A tryptophan on a β-strand marks this site on an inositol monophosphatase family protein from Blautia. The starting minibinder, 63 residues long, lays a short strand of its own alongside that strand and brings three helices against the surrounding surface. None of the binders here has been made or tested, and all structures and outcomes are computed.

Target sequence: LGLNSRKSYWILDPIDGTTNLIRDYHLSAVSLGLYENGKITFGVVYNPFTEELFYGAKGEGAYLNGTPIHVSDQPEFKDAVVSFGSSPYEKNRAKELFPIFYNIFMNCADFRRTGSAALDLCYVACGRQHAYLEQNLKPWDYSGATVILREAGGTITDWENKEPPYLENSDILACVPQFREILRRLIKKQV

Starting binder: GDGRDRIIKMLKDGGRIIEADKGDKKEFLKEIRSFADSLKNTSRDDIFERFLKFAEKVIKRFS

A model of the two together, with the target as the first chain:
């Protein structure tokens, strides 16, 4: 209501990773994305505790503290580090989610869970990890990092291989391009 | 204490979508850079409080 896909919007999360903030994990960030005509064209994610400023704009590349960044070129999924998130408030979903996480864990090198969607996406963008997935993220959880990841050579879709809506909640699958198809298969595999 | 916890609670619901104005991109980048610069030589406790204040300022700017 009131949102029009033909207009431009700022999509802001003033603090992503609030549990991390309360628990003093130093994995929290401000996240801002610019939605224009169906796409995110500008994004910034800043973690003040680590002094890491992630920035990206369509056609301008992706950067960490002014240095260009790129996703990892790791060719083998068995060597991949995969990050995931799950809502502690929607535990009924655990019966659906943990078998998927099990399938992925049995096929990759290791798991991470930072507690900040924006930082998990940026960590894929800068090559620290190879994938991130989570269900039912709010627009401000993923929009700021979207263009940063894409300008770094990564891919981001919902779990049906479609462009995220950006103005609505979305399941998010983000990864290096070479792992997109295996992750799509593992998400659908029964355990 | 109490004031800190109240600000954190307010910020948990701080995510928002706001109609964009032309030129806001440059101004926000300047604010981020200014904030980052202000943190040099700042203790960890001060970074926490400055981040909360910065986040509150950003919410007001985009309200």
């Amino acid at each position: 209501l009131g949102l029009n896909s033909r207009k431009s919007y700022w999509i802001l999360d003033p603090i992503d990773g609030t549990t991390n903030l309360i628990r003093d994990y130093h994995l929290s960030a401000v996240s801002l994305g610019l939605y224009e005509n169906g796409k995110i064209t500008f994004g910034v994610v800043y973690n003040p505790f680590t002094e890491e400023l992630f920035y990206g704009a369509k056609g301008e590349g992706a950067y960490l503290n002014g240095t260009p960044i790129h996703v990892s070129d790791q060719p083998e999924f068995k060597d991949a580090v995969v990050s995931f998130g799950s809502s502690p408030y929607e535990k009924n979903r655990a019966k659906e989610l943990f078998p998927i996480f099990y399938n992925i864990f049995m096929n990759c090198a290791d798991f991470r869970r930072t507690g900040s969607a924006a930082l998990d996406l940026c960590y894929v963008a800068c090559g620290r990890q190879h994938a991130y997935l989570e269900q039912n993220l709010k627009p401000w959880d993923y929009s700021g990092a979207t263009v940063i990841l894409r300008e770094a050579g990564g891919t981001i879709t919902d779990w049906e291989n479609k462009e995220p809506p950006y103005l609505e909640n979305s399941d998010i699958l983000a990864c290096v391009p070479q792992f997109r198809e295996i992750l799509r298969r593992l998400i659908k595999k029964q355990v | 204490g109490d004031g800190r916890d109240r600000i954190i609670k307010m910020l948990k619901d701080g995510g928002r979508i706001i109609e964009a104005d032309k030129g806001d991109k440059k101004e926000f980048l300047k604010e981020i850079r200014s904030f980052a610069d202000s943190l040099k030589n700042t203790s960890r406790d001060d970074i926490f409080e400055r981040f909360l204040k910065f986040a509150e300022k950003v919410i007001k700017r985009f309200s």

Every substitution is in the binder, and each trial builds on the best design so far.

## Trial 1: Ile7Leu + Phe51Tyr + Phe62Ile

Ile7, in the binder's first helix, has no steady contact with the target. In the third helix, Phe51 sits against target Ile15, Ser28, Ala29, Pro48 and Phe49, while Phe62 rests on target Trp10, Leu12 and Leu32. This variant is predicted to engage the target more strongly than the starting design, and all three substitutions carry forward.

Leu7 reaches target Leu21, and Ile62 keeps the partners of Phe62. Tyr51 stays in its largely nonpolar pocket and adds hydrogen bonds to the backbone of target Pro14 and Ala29. A ring tipped with a hydroxyl plausibly suits a pocket with backbone groups available, but the gain cannot be assigned to any one substitution.

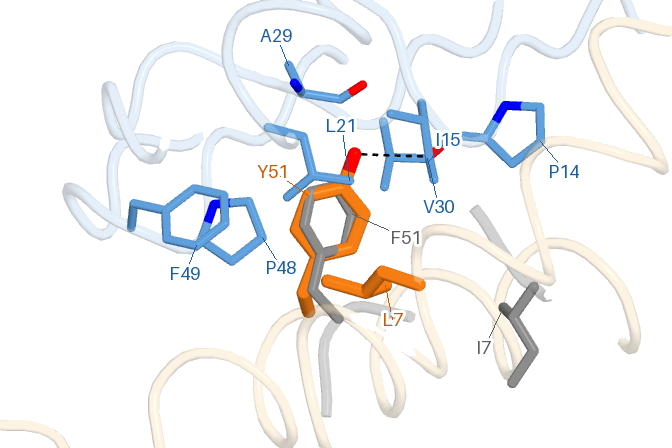
Phe51Tyr and Ile7Leu near target Pro14, Leu21, Ala29 and Phe49, with old side chains gray, new ones orange and target residues blue. Only one of the repeated predictions is pictured each time, with dashes for its possible hydrogen bonds; only those that persist from model to model count as bonds in the text.

## Trial 2: Ile18Leu + Ala36Gly + Tyr51Lys

Binder Ile18 pairs through its backbone with target Trp10, Ala36 in the second helix touches target Tyr55 and Asn65, and Tyr51 occupies the pocket just described. Under these substitutions, the interface is expected to become much weaker, and they are dropped.

The variant has no reliable placement on the target. Lysine would put a charge among nonpolar groups, glycine can loosen a helix, and leucine favors a strand less than isoleucine does. Any of these could contribute.

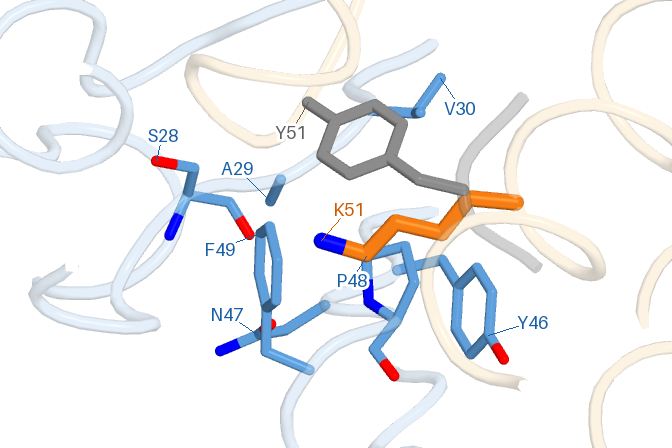
Tyr51Lys, laid onto the earlier design's pose, near target Ala29, Val30, Pro48 and Phe49.

## Trial 3: Phe48Ala

Phe48, in the binder's third helix, leans on target Phe49. Relative to the best design so far, predicted binding deteriorates, so Phe48 stays.

Ala48 makes no lasting contact, and the salt bridge from binder Arg4 to target Asp24 also disappears. A methyl group is probably too short to replace the contact between the aromatic rings.

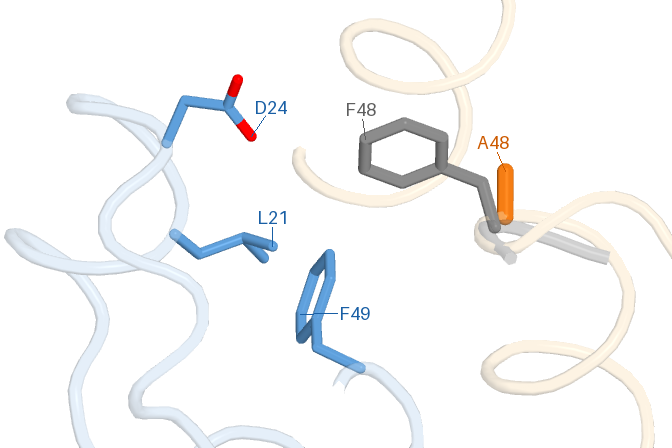
Phe48Ala with target Leu21, Asp24 and Phe49.

## Trial 4: Ile17Val + Glu19Val + Ile62Tyr

On the binder's strand, Ile17 nestles among target Leu3, Tyr9, Ile11, Pro139, Trp140 and Leu167, while Glu19 lies against target Tyr9 and forms a salt bridge with Lys7. Ile62 touches target Trp10, Leu12 and Leu32. The variant is modelled to engage the target far less strongly than the best design so far and is set aside.

No dependable bound arrangement emerges. Val17 offers less nonpolar surface, Val19 cannot form a salt bridge, and Tyr62 adds bulk and a polar tip. Their separate effects are unresolved.

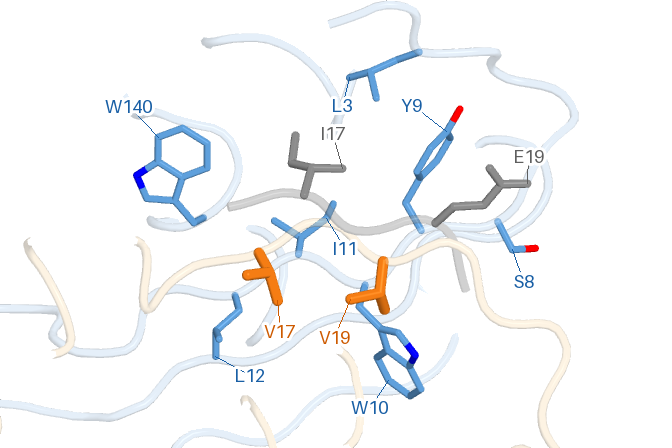
Ile17Val and Glu19Val, laid onto the earlier design's pose, near target Leu3, Tyr9, Ile11 and Trp140.

## Trial 5: Ile62Gln

Ile62, near the binder's C-terminus, covers the patch formed by target Trp10, Leu12 and Leu32. With glutamine there, the computed interface becomes weaker, and isoleucine is retained.

Gln62 holds no steady contact and the binder shifts, with its Arg4 leaving target Asp24 and its Leu7 leaving target Leu21. An amide is likely a poor match for this oily patch, and losing an anchor here may unsettle distant contacts.

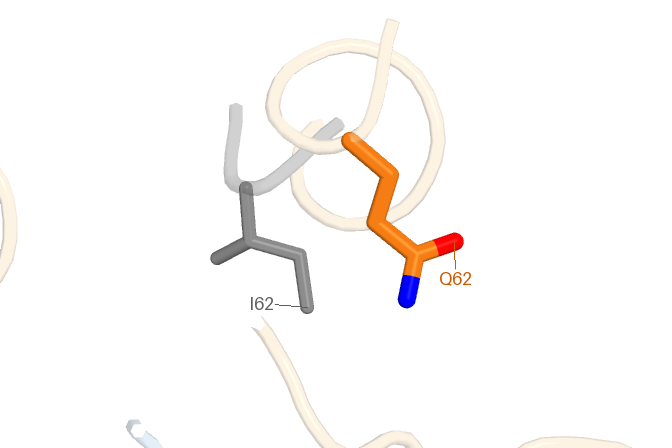
Ile62Gln, with the old binder laid onto the new pose and no target residue close enough to be drawn.

## Trial 6: Tyr51Glu

Binder Tyr51 hydrogen-bonds to the backbone of target Pro14 and Ala29 and is surrounded by target Ile15, Ser28, Val30, Pro48 and Phe49. Predicted binding deteriorates sharply with this substitution, so Tyr51 remains.

This change alone leaves the binder without a trustworthy pose. Glutamate removes the ring and would bury a charge, which probably costs both packing and solvation. The same reasoning fits the lysine in trial 2.

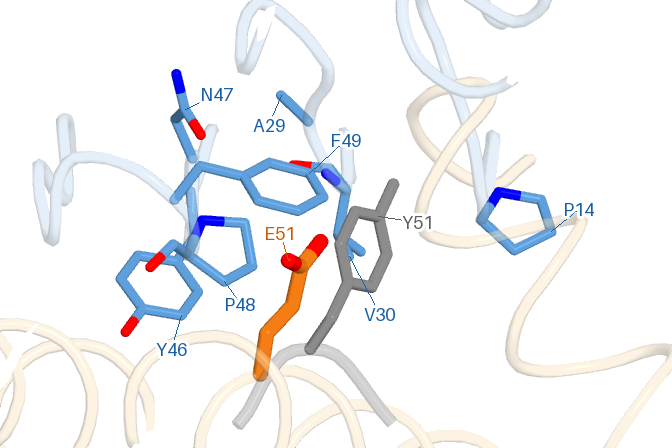
Tyr51Glu, laid onto the earlier design's pose, near target Pro14, Ala29, Val30 and Phe49.

## Trial 7: Leu39Gln + Ser43His + Phe54Asn

Leu39, in the binder's second helix, contacts target Tyr46, Leu53 and Asn65. Ser43, in the following loop, hydrogen-bonds to target Glu51, and Phe54 in the third helix lies on target Val30, Tyr46 and Leu53. This variant is expected to engage the target much less strongly than the best design so far, and none of it is kept.

Its position on the target is uncertain. Swapping two hydrophobic side chains for amides may strip the cover from target Tyr46 and Leu53, though the bulkier His43 could also be responsible.

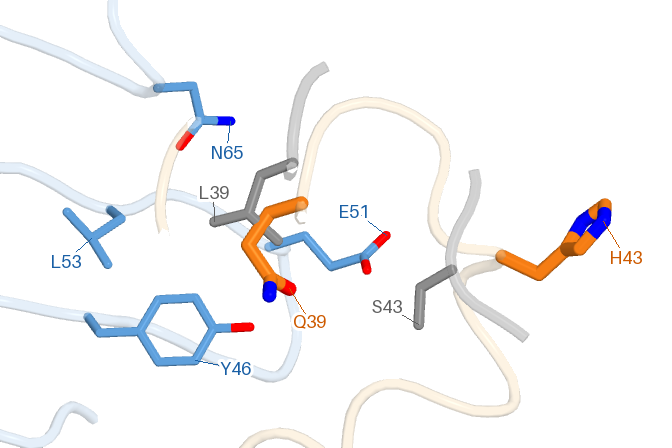
Leu39Gln and Ser43His, laid onto the earlier design's pose, near target Tyr46, Glu51, Leu53 and Asn65.

## Trial 8: Leu11Ala

Leu11, in the binder's first helix, meets target Ile15 and Thr18. Under Leu11Ala, the interface is predicted to become much stronger, and this variant is now the best design so far.

Ala11 keeps both partners. Binder Leu7 now also reaches target Ile15, Arg4 trades its packing against target Asp24 for a hydrogen bond to the backbone of Ile22, and Ser43 gains a backbone hydrogen bond with target Glu51. The smaller side chain may let the helix seat more snugly.

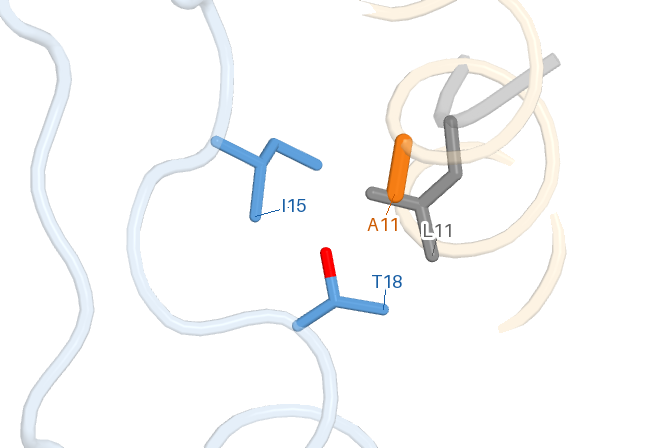
Leu11Ala beside target Ile15 and Thr18.

## Trial 9: Ile17Thr

Ile17 projects from the binder's strand toward target Leu3, Tyr9, Ile11, Pro139 and Trp140. Against the best design so far, modelled binding declines, and Ile17 stays.

Thr17 still touches target Leu3 and Tyr9 but loses Ile11, Pro139 and Trp140. Threonine keeps the branching that suits a strand, yet it seems too short and polar to fill this pocket. The shorter valine of trial 4 is consistent with a need for reach, although it came with other changes.

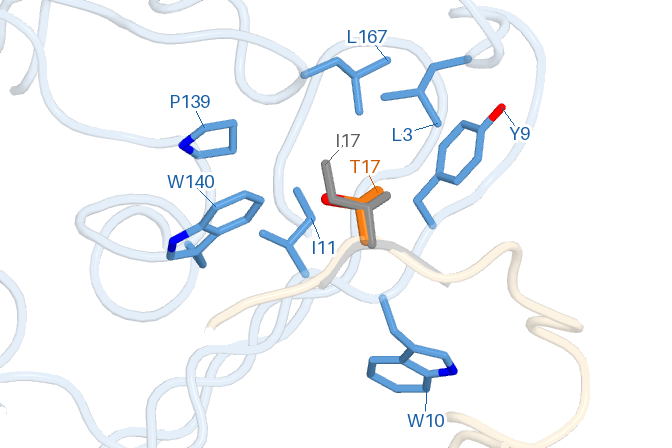
Ile17Thr with target Leu3, Tyr9, Ile11, Pro139 and Trp140.

## Trial 10: Arg33Ile

Arg33, in the binder's second helix, lies against target Tyr55 and forms a salt bridge with Glu60. The Arg33Ile variant is computed to engage the target more strongly than the best design so far, and takes its place.

Ile33 gives up the salt bridge, keeps target Tyr55 and adds Leu53. Nearby packing rearranges: binder Ala36 gains target Tyr46, while binder Ile32 and Phe35 lose contacts. Covering nonpolar surface may be worth more here than an ion pair that competes with water.

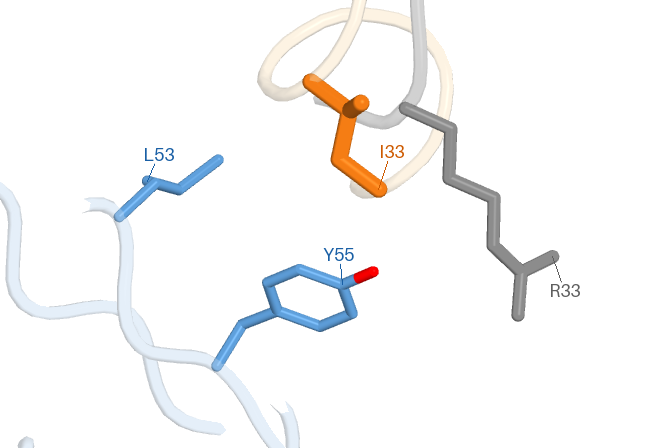
Arg33Ile near target Leu53 and Tyr55, with the old binder laid onto the new pose.

## Trial 11: Ile47Thr

Ile47, early in the binder's third helix, touches target Phe49. With threonine, the predicted interface is neither clearly stronger nor weaker, and the substitution is not adopted.

Thr47 maintains the same contact. This position probably lies at the rim, where a hydroxyl can stay in water.

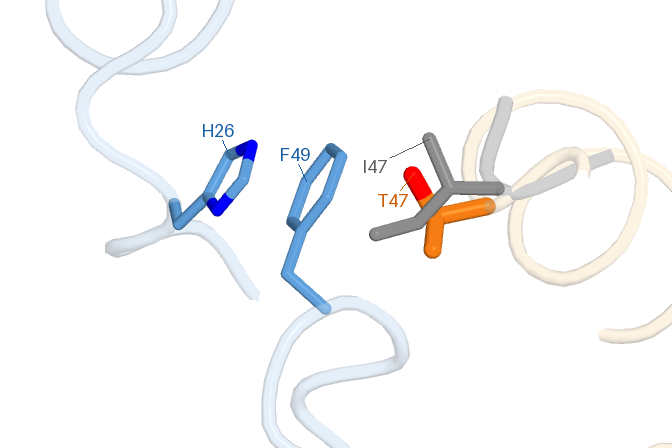
Ile47Thr near target His26 and Phe49.

## Trial 12: Met10Leu

Met10, in the binder's first helix, rests on target Pro14 and Ile15. Expected binding persists essentially unchanged, so the best design so far keeps methionine.

Leu10 retains target Pro14 but not Ile15, and binder Ile59 loses Pro14. Similar size and hydrophobicity may explain the tolerance, though the contacts alone do not show why these losses cost so little.

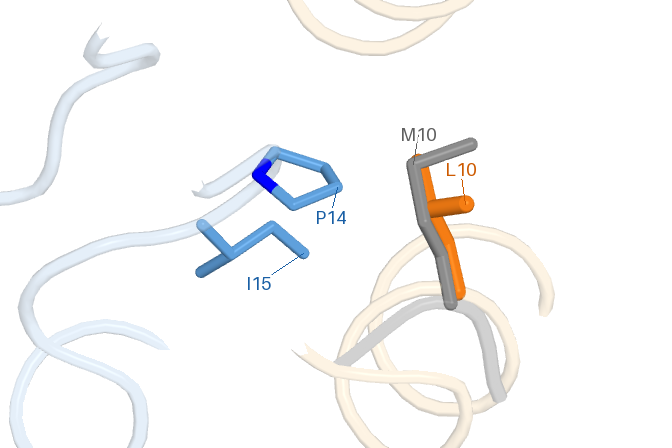
Met10Leu beside target Pro14 and Ile15.

## Trial 13: Leu7Glu

Binder Leu7 spans target Ile15 and Leu21. The Leu7Glu variant is predicted to engage the target far less strongly than the best design so far and is discarded.

Glu7 finds no stable partner, and binder Met10 and Ile59 both lose target Pro14. A carboxylate likely prefers water to this hydrophobic surface, loosening the first helix's hold.

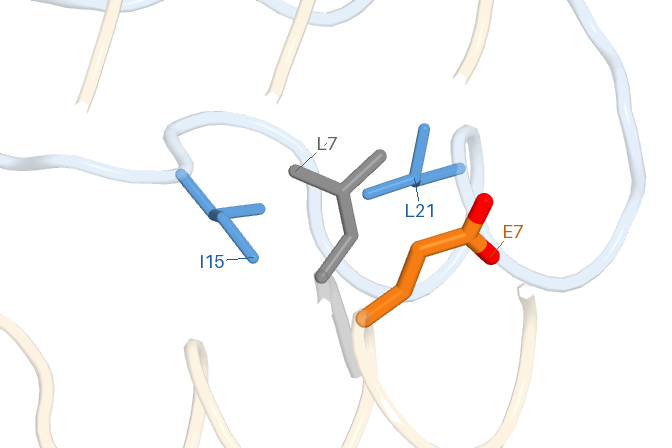
Leu7Glu with target Ile15 and Leu21.

## Trial 14: Ile62Gln

The substitution from trial 5 returns, now in a binder carrying Ala11 and Ile33, where Ile62 still touches target Trp10, Leu12 and Leu32. The modelled interface becomes much weaker, and Ile62 is kept.

This time Gln62 stays against target Trp10 and hydrogen-bonds to it, but loses both leucines. The new bond apparently cannot repay the lost hydrophobic packing. The contacts do not explain why the penalty is larger than before.

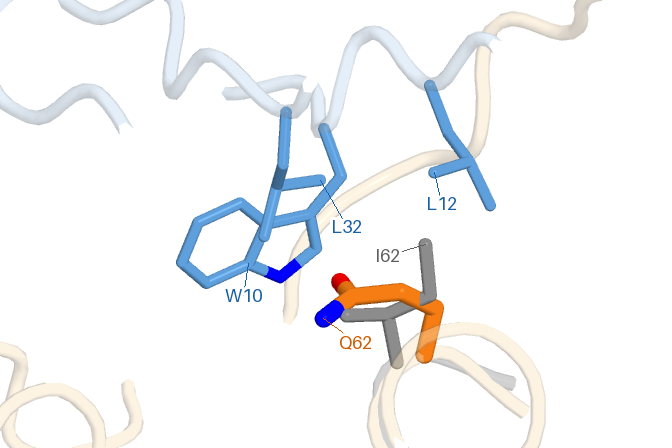
Ile62Gln with target Trp10, Leu12 and Leu32.

## Trial 15: Leu7Lys

Leu7 in the binder's first helix again starts against target Ile15 and Leu21. Relative to the best design so far, computed binding deteriorates greatly, and leucine remains.

Lys7 touches target Leu21 and Ile22 and forms a salt bridge with Asp24, but leaves Ile15. Binder Ala11 also loses Ile15, binder Phe48 loses target Phe49, and binder Arg4 comes close to the like-charged target Arg23. Since either charge fares poorly at position 7, the likely requirement is nonpolar packing.

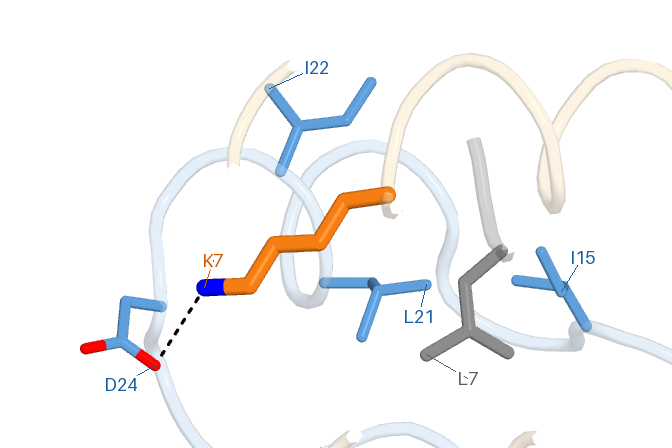
Leu7Lys near target Ile15, Leu21, Ile22 and Asp24.

## The final design

The best design overall comes from trial 10 and carries Ile7Leu + Leu11Ala + Arg33Ile + Phe51Tyr + Phe62Ile. It is predicted to bind far better than the starting design, with a confidently modelled interface.

Final binder: GDGRDRLIKMAKDGGRIIEADKGDKKEFLKEIISFADSLKNTSRDDIFERYLKFAEKVIKRIS

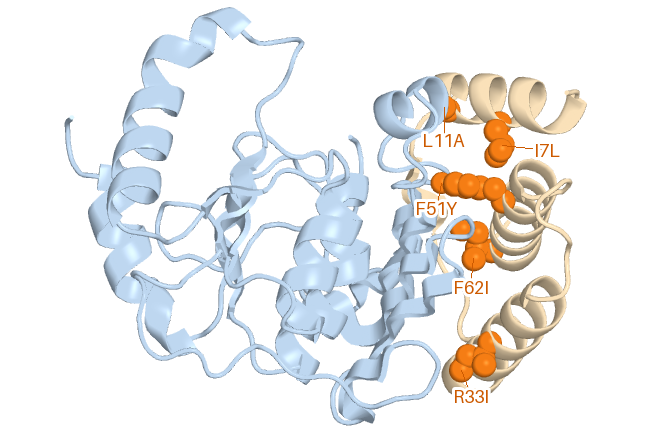
The whole final complex, with the target pale blue, the binder pale orange and the side chains that differ from the start as orange spheres.

## What the target wants

The predictions favor a binder whose strand pairs with the backbone of target Ser8, Trp10 and Leu12, with hydrophobic anchors around it. At binder position 17, isoleucine fills the pocket by target Pro139 and Trp140. Tyrosine at 51 combines ring packing with hydrogen bonds to the target backbone, and phenylalanine at 48 meets target Phe49. Aliphatic side chains suit position 7 against target Ile15 and Leu21, position 33 against Leu53 and Tyr55, and position 62 against Trp10, Leu12 and Leu32. Position 11 does better with a small alanine than with leucine, while 10 tolerates leucine and 47 threonine.

The predictions disfavor charges at binder positions 7 and 51, polar replacements at 17 and 62, and trimming 48 to alanine. Evidence for keeping Glu19, Leu39 and Phe54 is weaker, because each changes only alongside other substitutions. In these models, a new salt bridge or hydrogen bond does not make up for lost nonpolar packing.